User: The target is Cyclin-dependent kinase G-1 from Sesamum.

Target sequence: MISGSAYNYEYLNMIGHGSYGIVYKACDKRTGQIVAMKEEFNGLSTPTLREIAILKSLPQHPAIVGFKEVVRDDWDRVFVVMEHVENDLARFMAARRQPLRPNEVKCMMKQLLEGVKFLHENGVMHRDLKPSNILINKKGDLKICDFGSSFQERSDVEQRTKIYTILGRAKPDDNLFIRKFLEAAVISGVPLLTGLGFDLLKKLLEYDPEKRITAEAALNHGWFKESDPYFF

Starting nanobody: QVQLQESGGGLVQPGGSLRLSCTASESIDSLDVMGWYRQISGKERELVARIVIKFDKTDYSDSVKGRFTITRDNTKNTVYLQMNSLKRGDTAVYYCNAERIPGRRLQYIWGQGTQVTVSS

Structure prediction before any mutation:
């Protein structure tokens, strides 16, 4: 799976770390593109191989983090090269002095729902959506990342059937994160969530998965068409 | 240019302990990573332990986790590797390593190595 050399990249600084190793910010010498290079300290793990396989199988989408390649340096350290995005939603929300405005929540919810819809249309279930796995740039573009706990129906029919049977009782719902994100926005004091906003929240909070609104249906909810009274 | 000087290697019986030291020629706060690699005869150099300076984070290879401890003393510009419960398979040349990002690329800085031999 290794397709390139770390020599093609100029390291700029360290931007993160975890049990996997260090994440570097780097520049592709060939294009000038800024990237994130995630070190795999003990080699490519099964979750990382799953993430790579899923991301390589997906068409490009603005709400999904871009995968570029896997590279090796001269000491056989392995790096996963991905699109660089400046921040994550957890840190972004924690750093704010004021609650998110209703139009900001709508914009974020729309992007998240479009991303989830895209994943589900391609047979992918993320299964670990949380604010730290939603990247955000300075323009407010959101990108879903970290597919290490995900699975894809098209990649292994027998294994997929077995996983579905086991998970059917306690299956994490990608919409569960969307519920938690909107809940956190309400708890943090989003002051102008209207009756339509609360109606969508209630539908996303439905505990019965069979009654819970889908990402596609949520995108068509009237809340997204409502004028923002806070600006006026 | 940063120079690294190792000391503390030697001969030890199985189950014994050694402490390696690595002194940098400048402040270790100016470095990004310091750590230890080893080369077992006939094998490629492998990471043993490291400290990521910016995050004050330690990492250990699975083969040494629980037995080896990496620490630092900034006042002495020194990193230590405490090796306990040594096994014959730990016999290797141990190299101190530092990483620095001087502008455009990751620079690996190596010591000369110190021999550790575990034998009865």
């Amino acid at each position: 799976m290794i397709s390139g050399s770390a020599y093609n990249y100029e390291y700029l600084n360290m931007i993160g770390h975890g049990s996997y190793g260090i994440v570097y910010k780097a520049c592709d010498k060939r294009t000038g593109q800024i990237v994130a290079m995630k070190e795999e300290f003990n080699g490519l793990s099964t979750p990382t191989l799953r993430e790579i396989a899923i991301l390589k199988s997906l068409p490009q989408h603005p709400a999904i983090v871009g995968f570029k390649e896997v590279v090796r340096d001269d000491w056989d350290r392995v790096f996963v090269v991905m699109e660089h995005v400046e921040n994550d939603l957890a840190r972004f929300m924690a750093a704010r002095r004021q609650p998110l405005r209703p139009n900001e929540v709508k914009c974020m919810m729309k992007q998240l729902l479009e991303g989830v819809k895209f994943l589900h249309e391609n047979g992918v279930m993320h299964r670990d959506l949380k604010p730290s796995n939603i990247l955000i740039n300075k323009k407010g573009d959101l990108k879903i990342c970290d597919f290490g706990s995900s699975f894809q129906e098209r990649s292994d029919v027998e294994q997929r059937t077995k996983i579905y049977t086991i998970l059917g009782r306690a299956k994490p719902d990608d919409n569960l994160f969307i519920r938690k994100f909107l809940e956190a926005a309400v708890i943090s004091g989003v002051p102008l969530l209207t009756g339509l906003g609360f109606d969508l929240l209630k539908k996303l909070l439905e505990y019965d998965p069979e009654k819970r609104i889908t990402a596609e249906a949520a995108l068509n909810h009237g809340w997204f068409k409502e004028s923002d009274p806070y600006f006026f | 240019q940063v120079q690294l000087q190792e000391s503390g290697g030697g001969l030890v019986q199985p189950g014994g302990s050694l402490r390696l030291s690595c002194t940098a020629s400048e402040s270790i706060d100016s470095l990004d990573v310091m750590g230890w690699y080893r080369q077992i005869s006939g094998k490629e150099r492998e990471l043993v332990a490291r400290i990521v300076i910016k995050f004050d984070k330690t990492d250990y290879s699975d083969s040494v986790k629980g037995r080896f401890t990496i620490t630092r003393d900034n006042t002495k510009n020194t990193v230590y590797l405490q090796m306990n419960s040594l096994k014959r398979g730990d016999t290797a040349v141990y190299y101190c390593n530092a990483e620095r990002i001087p502008g455009r690329r990751l620079q690996y800085i190596w010591g000369q190595g110190t021999q550790v031999t575990v034998s009865s």

Reply: Every structure here is predicted, and each verdict on binding is computed from the modelled interface rather than measured.

User: Numbering each chain sequentially, what does R50K/Y108W do to the nanobody?

Reply: Predicted affinity is far lower, and no reliable pose emerges. R50 in CDR2 forms a salt bridge with target E39 and rests against target F41, while Y108 in CDR3 touches target W75 and hydrogen-bonds to target D73 and R77. Either mutation could be responsible, so the start remains the working design.

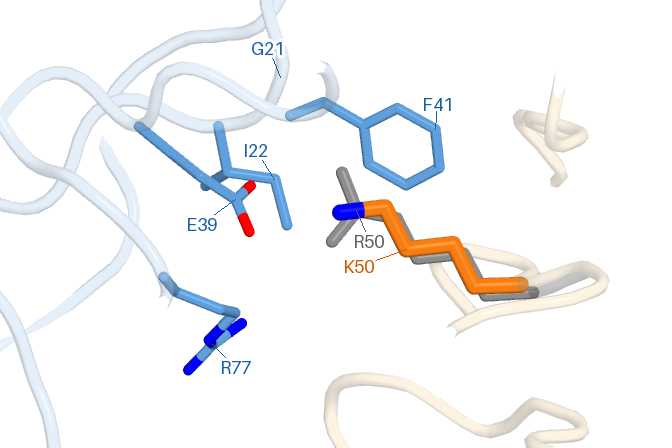
R50K is overlaid on the earlier pose near target E39, F41 and R77, with the old side chain gray, the new one orange and target residues blue. In every panel, a dashed line is a polar contact in that particular model; only those that persist from model to model count as bonds in the text.

User: What about E99P in CDR3?

Reply: It is expected to hurt badly and is dropped. The glutamate pairs with target R77, whereas the proline candidate cannot be placed with confidence. Besides removing the charge, proline may distort the backbone at the base of the loop.

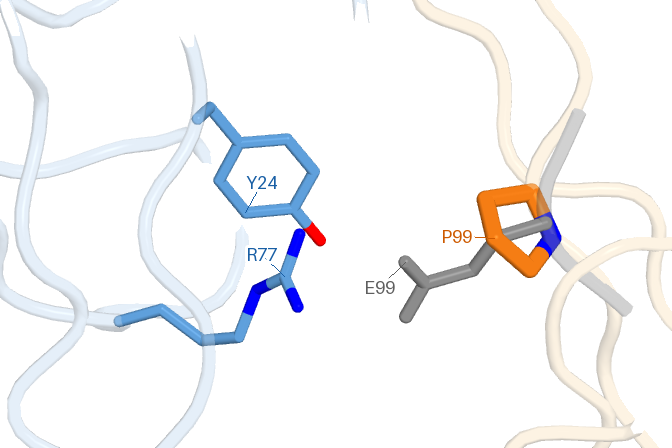
E99P is overlaid on the earlier pose beside target Y24 and R77.

User: And V52I/G103Y?

Reply: Predicted affinity is about the same, so neither is kept. In CDR2, V52 touches target M14 and I22, but isoleucine retains only I22, and binder K57 stops leaning on target G18. In CDR3, G103 grazes target E10 and Y11, and tyrosine finds no lasting partner.

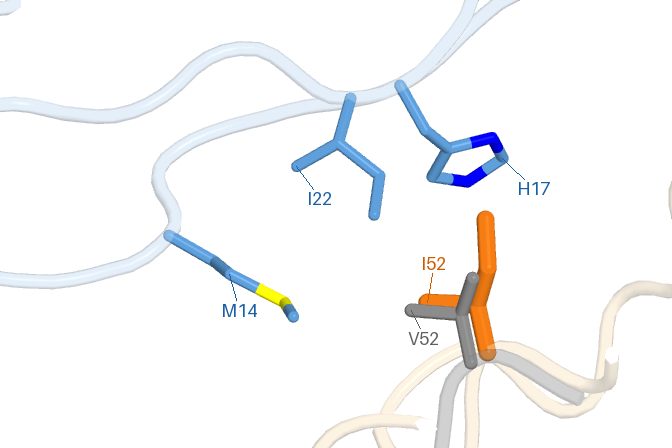
V52I is shown with target M14, H17 and I22.

User: How does K57L/D59F in CDR2 fare?

Reply: This candidate is expected to be a much weaker binder and is set aside. K57 lies against target H17 and G18, hydrogen-bonding to the G18 backbone, and D59 touches target F41. The hydrophobic pair yields no dependable pose. This patch may need polar groups, though the two effects cannot be separated.

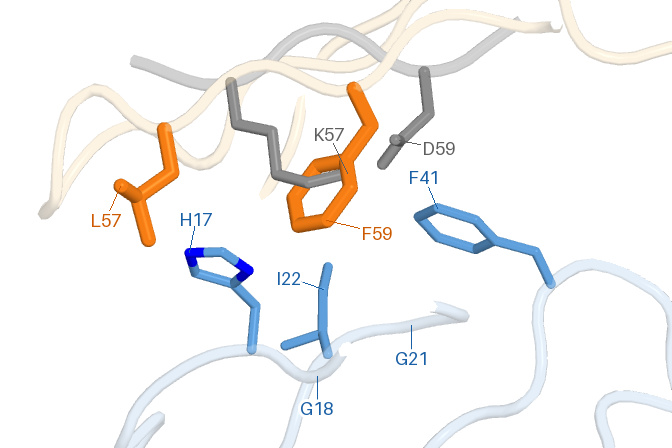
K57L/D59F is shown with target H17, G18 and F41.

User: What happens with R50M?

Reply: It is expected to reduce affinity sharply, leaving the pose uncertain and the working design unchanged. Methionine is long but cannot replace the salt bridge to target E39. That pairing probably outweighs any repulsion between the arginine and nearby target R77.

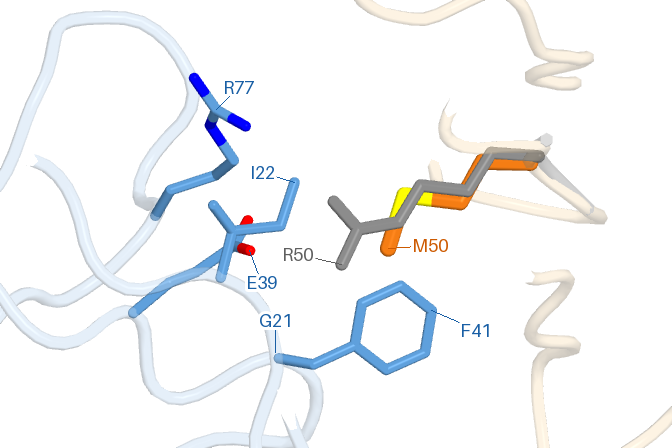
R50M is overlaid on the earlier pose near target E39, F41 and R77.

User: And V52T?

Reply: It is expected to enhance affinity and enters the working design. Threonine keeps target M14 and lets go of I22. Binder D59 gains a hydrogen bond to target H17, and binder I101 reaches target N13. Meanwhile, binder K54 and K57 lose hydrogen bonds to the target backbone at M14 and G18, and binder F55 leaves H17. A small polar residue may suit this spot, but the mixed changes give no clear cause.

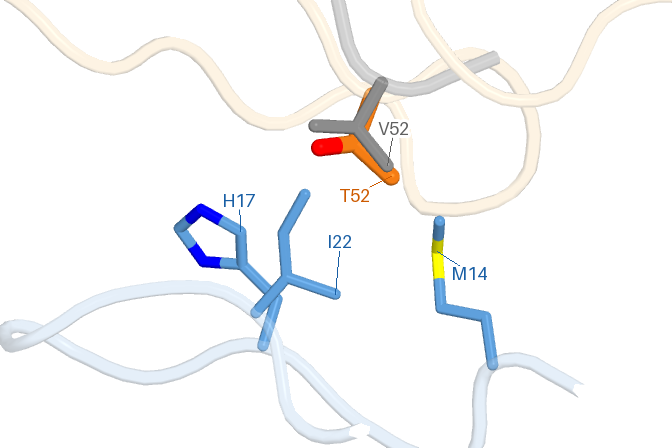
V52T is shown with target M14, H17 and I22.

User: What does R104G in CDR3 do?

Reply: Predicted affinity hardly moves, and arginine stays. Glycine gives up the salt bridge to target E10 and the contact with L12, but preserves a backbone-to-backbone hydrogen bond with target Y11. Binder R105 also picks up target Y7. The backbone may matter more here than the charge.

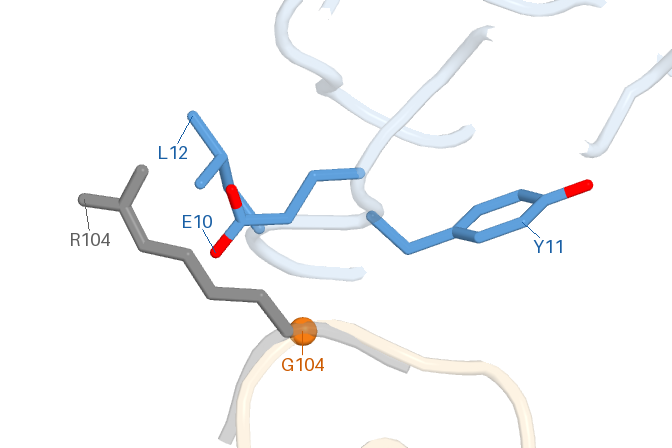
R104G is shown with target E10, Y11 and L12.

User: How about P102E, in the same loop?

Reply: This candidate is expected to be a stronger binder and becomes the working design. Neither residue steadily touches the target, and binder E99 loses a hydrogen bond to target Y24, so the contacts do not explain the gain. Removing proline might let the loop settle more favorably.

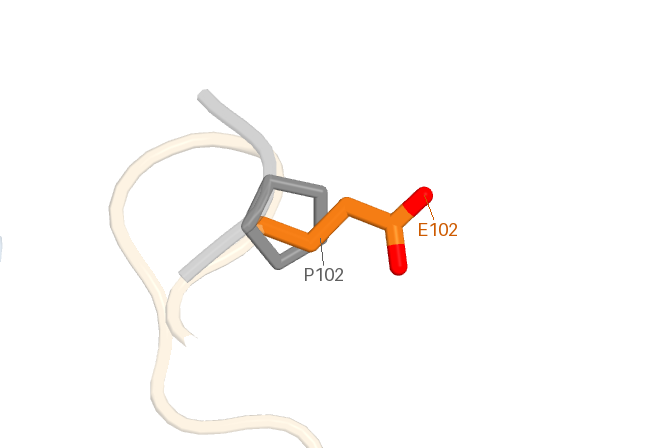
P102E is shown with no target residue close enough to draw.

User: And E99M?

Reply: It is expected to make little difference and is not adopted. Methionine trades the salt bridge with target R77 for contact with the ring of target Y24. The charge thus seems replaceable, suggesting that proline's earlier failure has more to do with backbone shape.

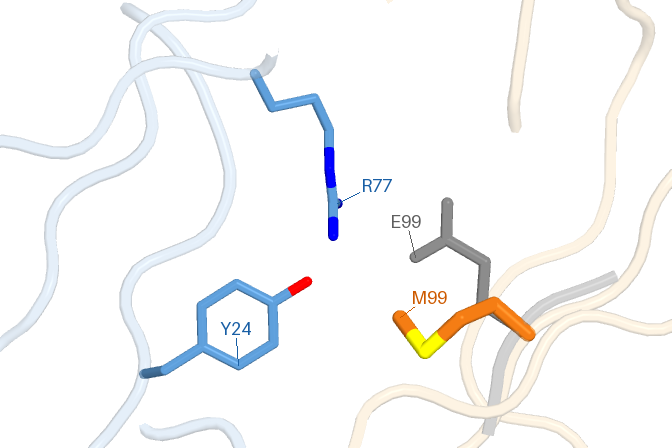
E99M is shown with target Y24 and R77.

User: What comes of D29L/E99Q?

Reply: Predicted affinity is higher, and both mutations are carried forward. Position 29 in CDR1 has no consistent target contact before or after. Q99 gives up the salt bridge and only brushes target Y24 and R77. Elsewhere, binder T52 gains a hydrogen bond to target H17, and binder F55 returns to that histidine. The benefit may be indirect, and neither mutation can take the credit alone.

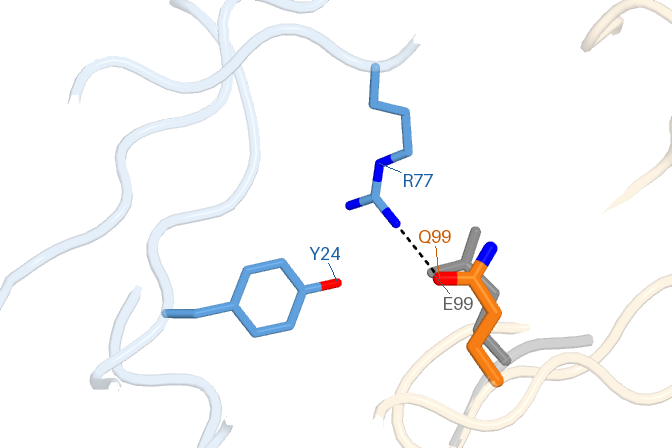
E99Q is shown with target Y24 and R77.

User: What about D59Y/R104V?

Reply: The pair is expected to hurt greatly, gives no trustworthy pose and is discarded. D59 hydrogen-bonds to target H17 and touches F41, while R104 engages target E10, Y11 and L12. Since glycine is tolerated at 104, and both candidates with an aromatic at 59 lose their pose, tyrosine is a plausible culprit. Branched valine could also disturb its loop.

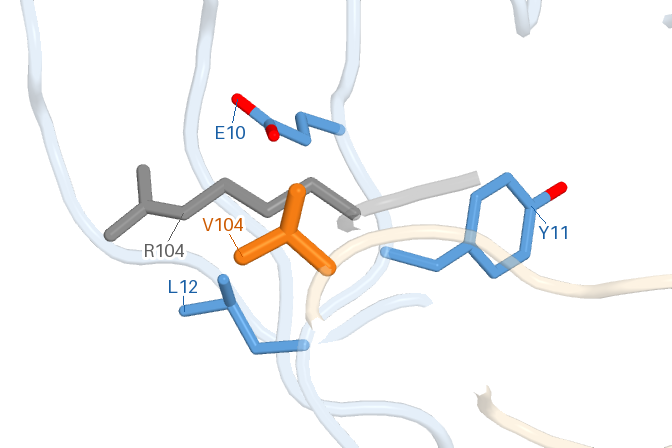
R104V is shown with target E10, Y11 and L12.

User: And K57L/Y108F?

Reply: This is expected to be a weaker binder, so the working design stands. Leucine still touches target H17 but loses lysine's hydrogen bonds to the H17 and G18 backbone. Phenylalanine lies against target W75 and R77, yet lacks the hydroxyl to bond with R77. Binder framework residue W110 also loses W75. The missing hydrogen bonds may explain the decline, though each mutation's share is unknown.

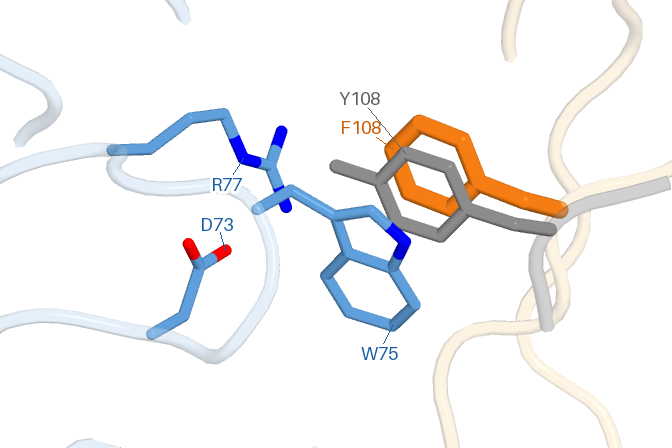
Y108F is shown with target D73, W75 and R77.

User: How does L106F in CDR3 turn out?

Reply: Predicted affinity is much lower, and leucine is retained. Phenylalanine keeps leucine's contacts with target Y11 and Y24 and adds R77. However, binder R104 loses its backbone bond to Y11, and target H17 loses both its hydrogen bond with binder T52 and its contact with binder F55. The larger ring probably pushes the nanobody out of position.

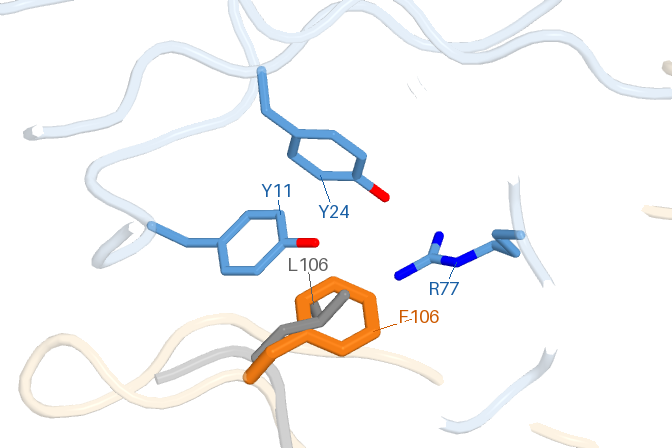
L106F is shown with target Y11, Y24 and R77.

User: And R104F?

Reply: It is expected to reduce affinity and is left out. Phenylalanine keeps target E10, L12 and the backbone bond to Y11, but forfeits the salt bridge. Binder R105 gains target Y7, while binder T52 and F55 slip off target H17. Glycine sheds the same charge without a predicted cost, so ring bulk or the loss at H17 is the likelier cause.

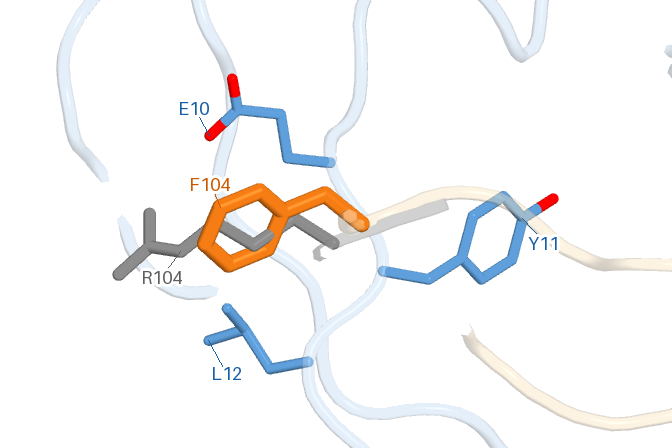
R104F is shown with target E10, Y11 and L12.

User: What does I101H in CDR3 do?

Reply: It is expected to hurt severely and is not kept. Isoleucine nestles among target Y11, L12, N13 and Y24, whereas histidine holds only Y11, adding a hydrogen bond there. Binder Y60 and D62 form new hydrogen bonds to target N42, but binder T52 loses target H17 and binder F55 loses target I15. The polar ring seems to fit poorly and shift the interface.

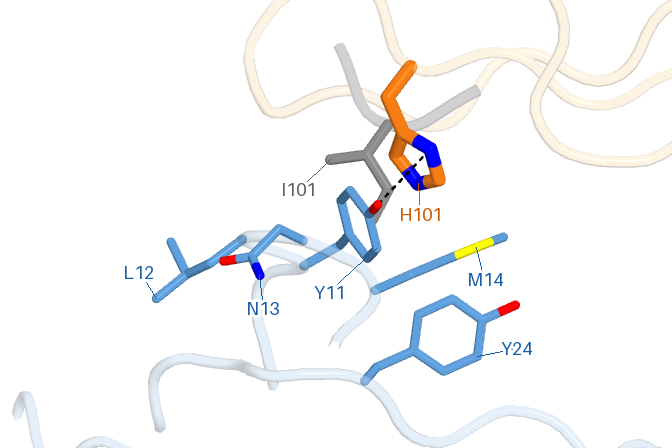
I101H is shown with target Y11, L12, N13 and Y24.

User: Which design is best overall?

Reply: The one carrying D29L/V52T/E99Q/P102E. It is expected to be a much stronger binder than the start, though confidence in its modelled interface is only moderate.

Final sequence: QVQLQESGGGLVQPGGSLRLSCTASESILSLDVMGWYRQISGKERELVARITIKFDKTDYSDSVKGRFTITRDNTKNTVYLQMNSLKRGDTAVYYCNAQRIEGRRLQYIWGQGTQVTVSS

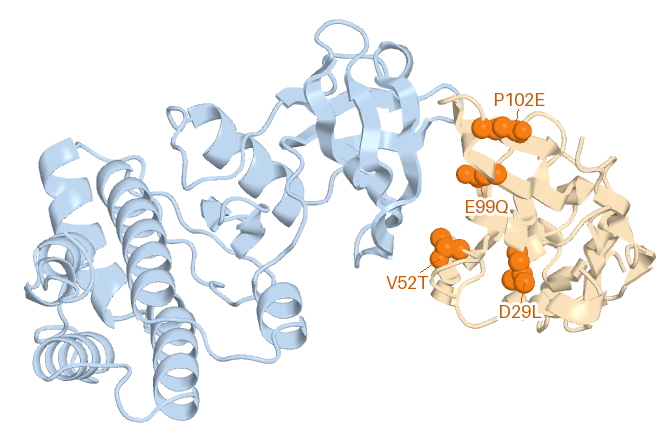
The final complex shows the target in pale blue, the binder in pale orange and side chains that differ from the start as orange spheres.

User: What does this target want from a binder?

Reply: In CDR2, the predictions favor arginine at 50 against target E39 and F41, and a small polar threonine at 52, joined around target H17 by F55, K57 and D59. In CDR3, they favor aliphatic I101 and L106 against target Y11 and Y24, a backbone bond from position 104 to Y11, and Y108 beside target W75 and R77. Framework L47 and W110 add contact with target F41 and W75, respectively.

Charge appears optional at binder positions 99 and 104, and glutamate is preferred to proline at 102. The predictions argue against methionine at 50, proline at 99, histidine at 101 and phenylalanine at 104 or 106. More tentatively, because these changes occur only in pairs, they also disfavor replacing the polar groups at 57, 59 and 108.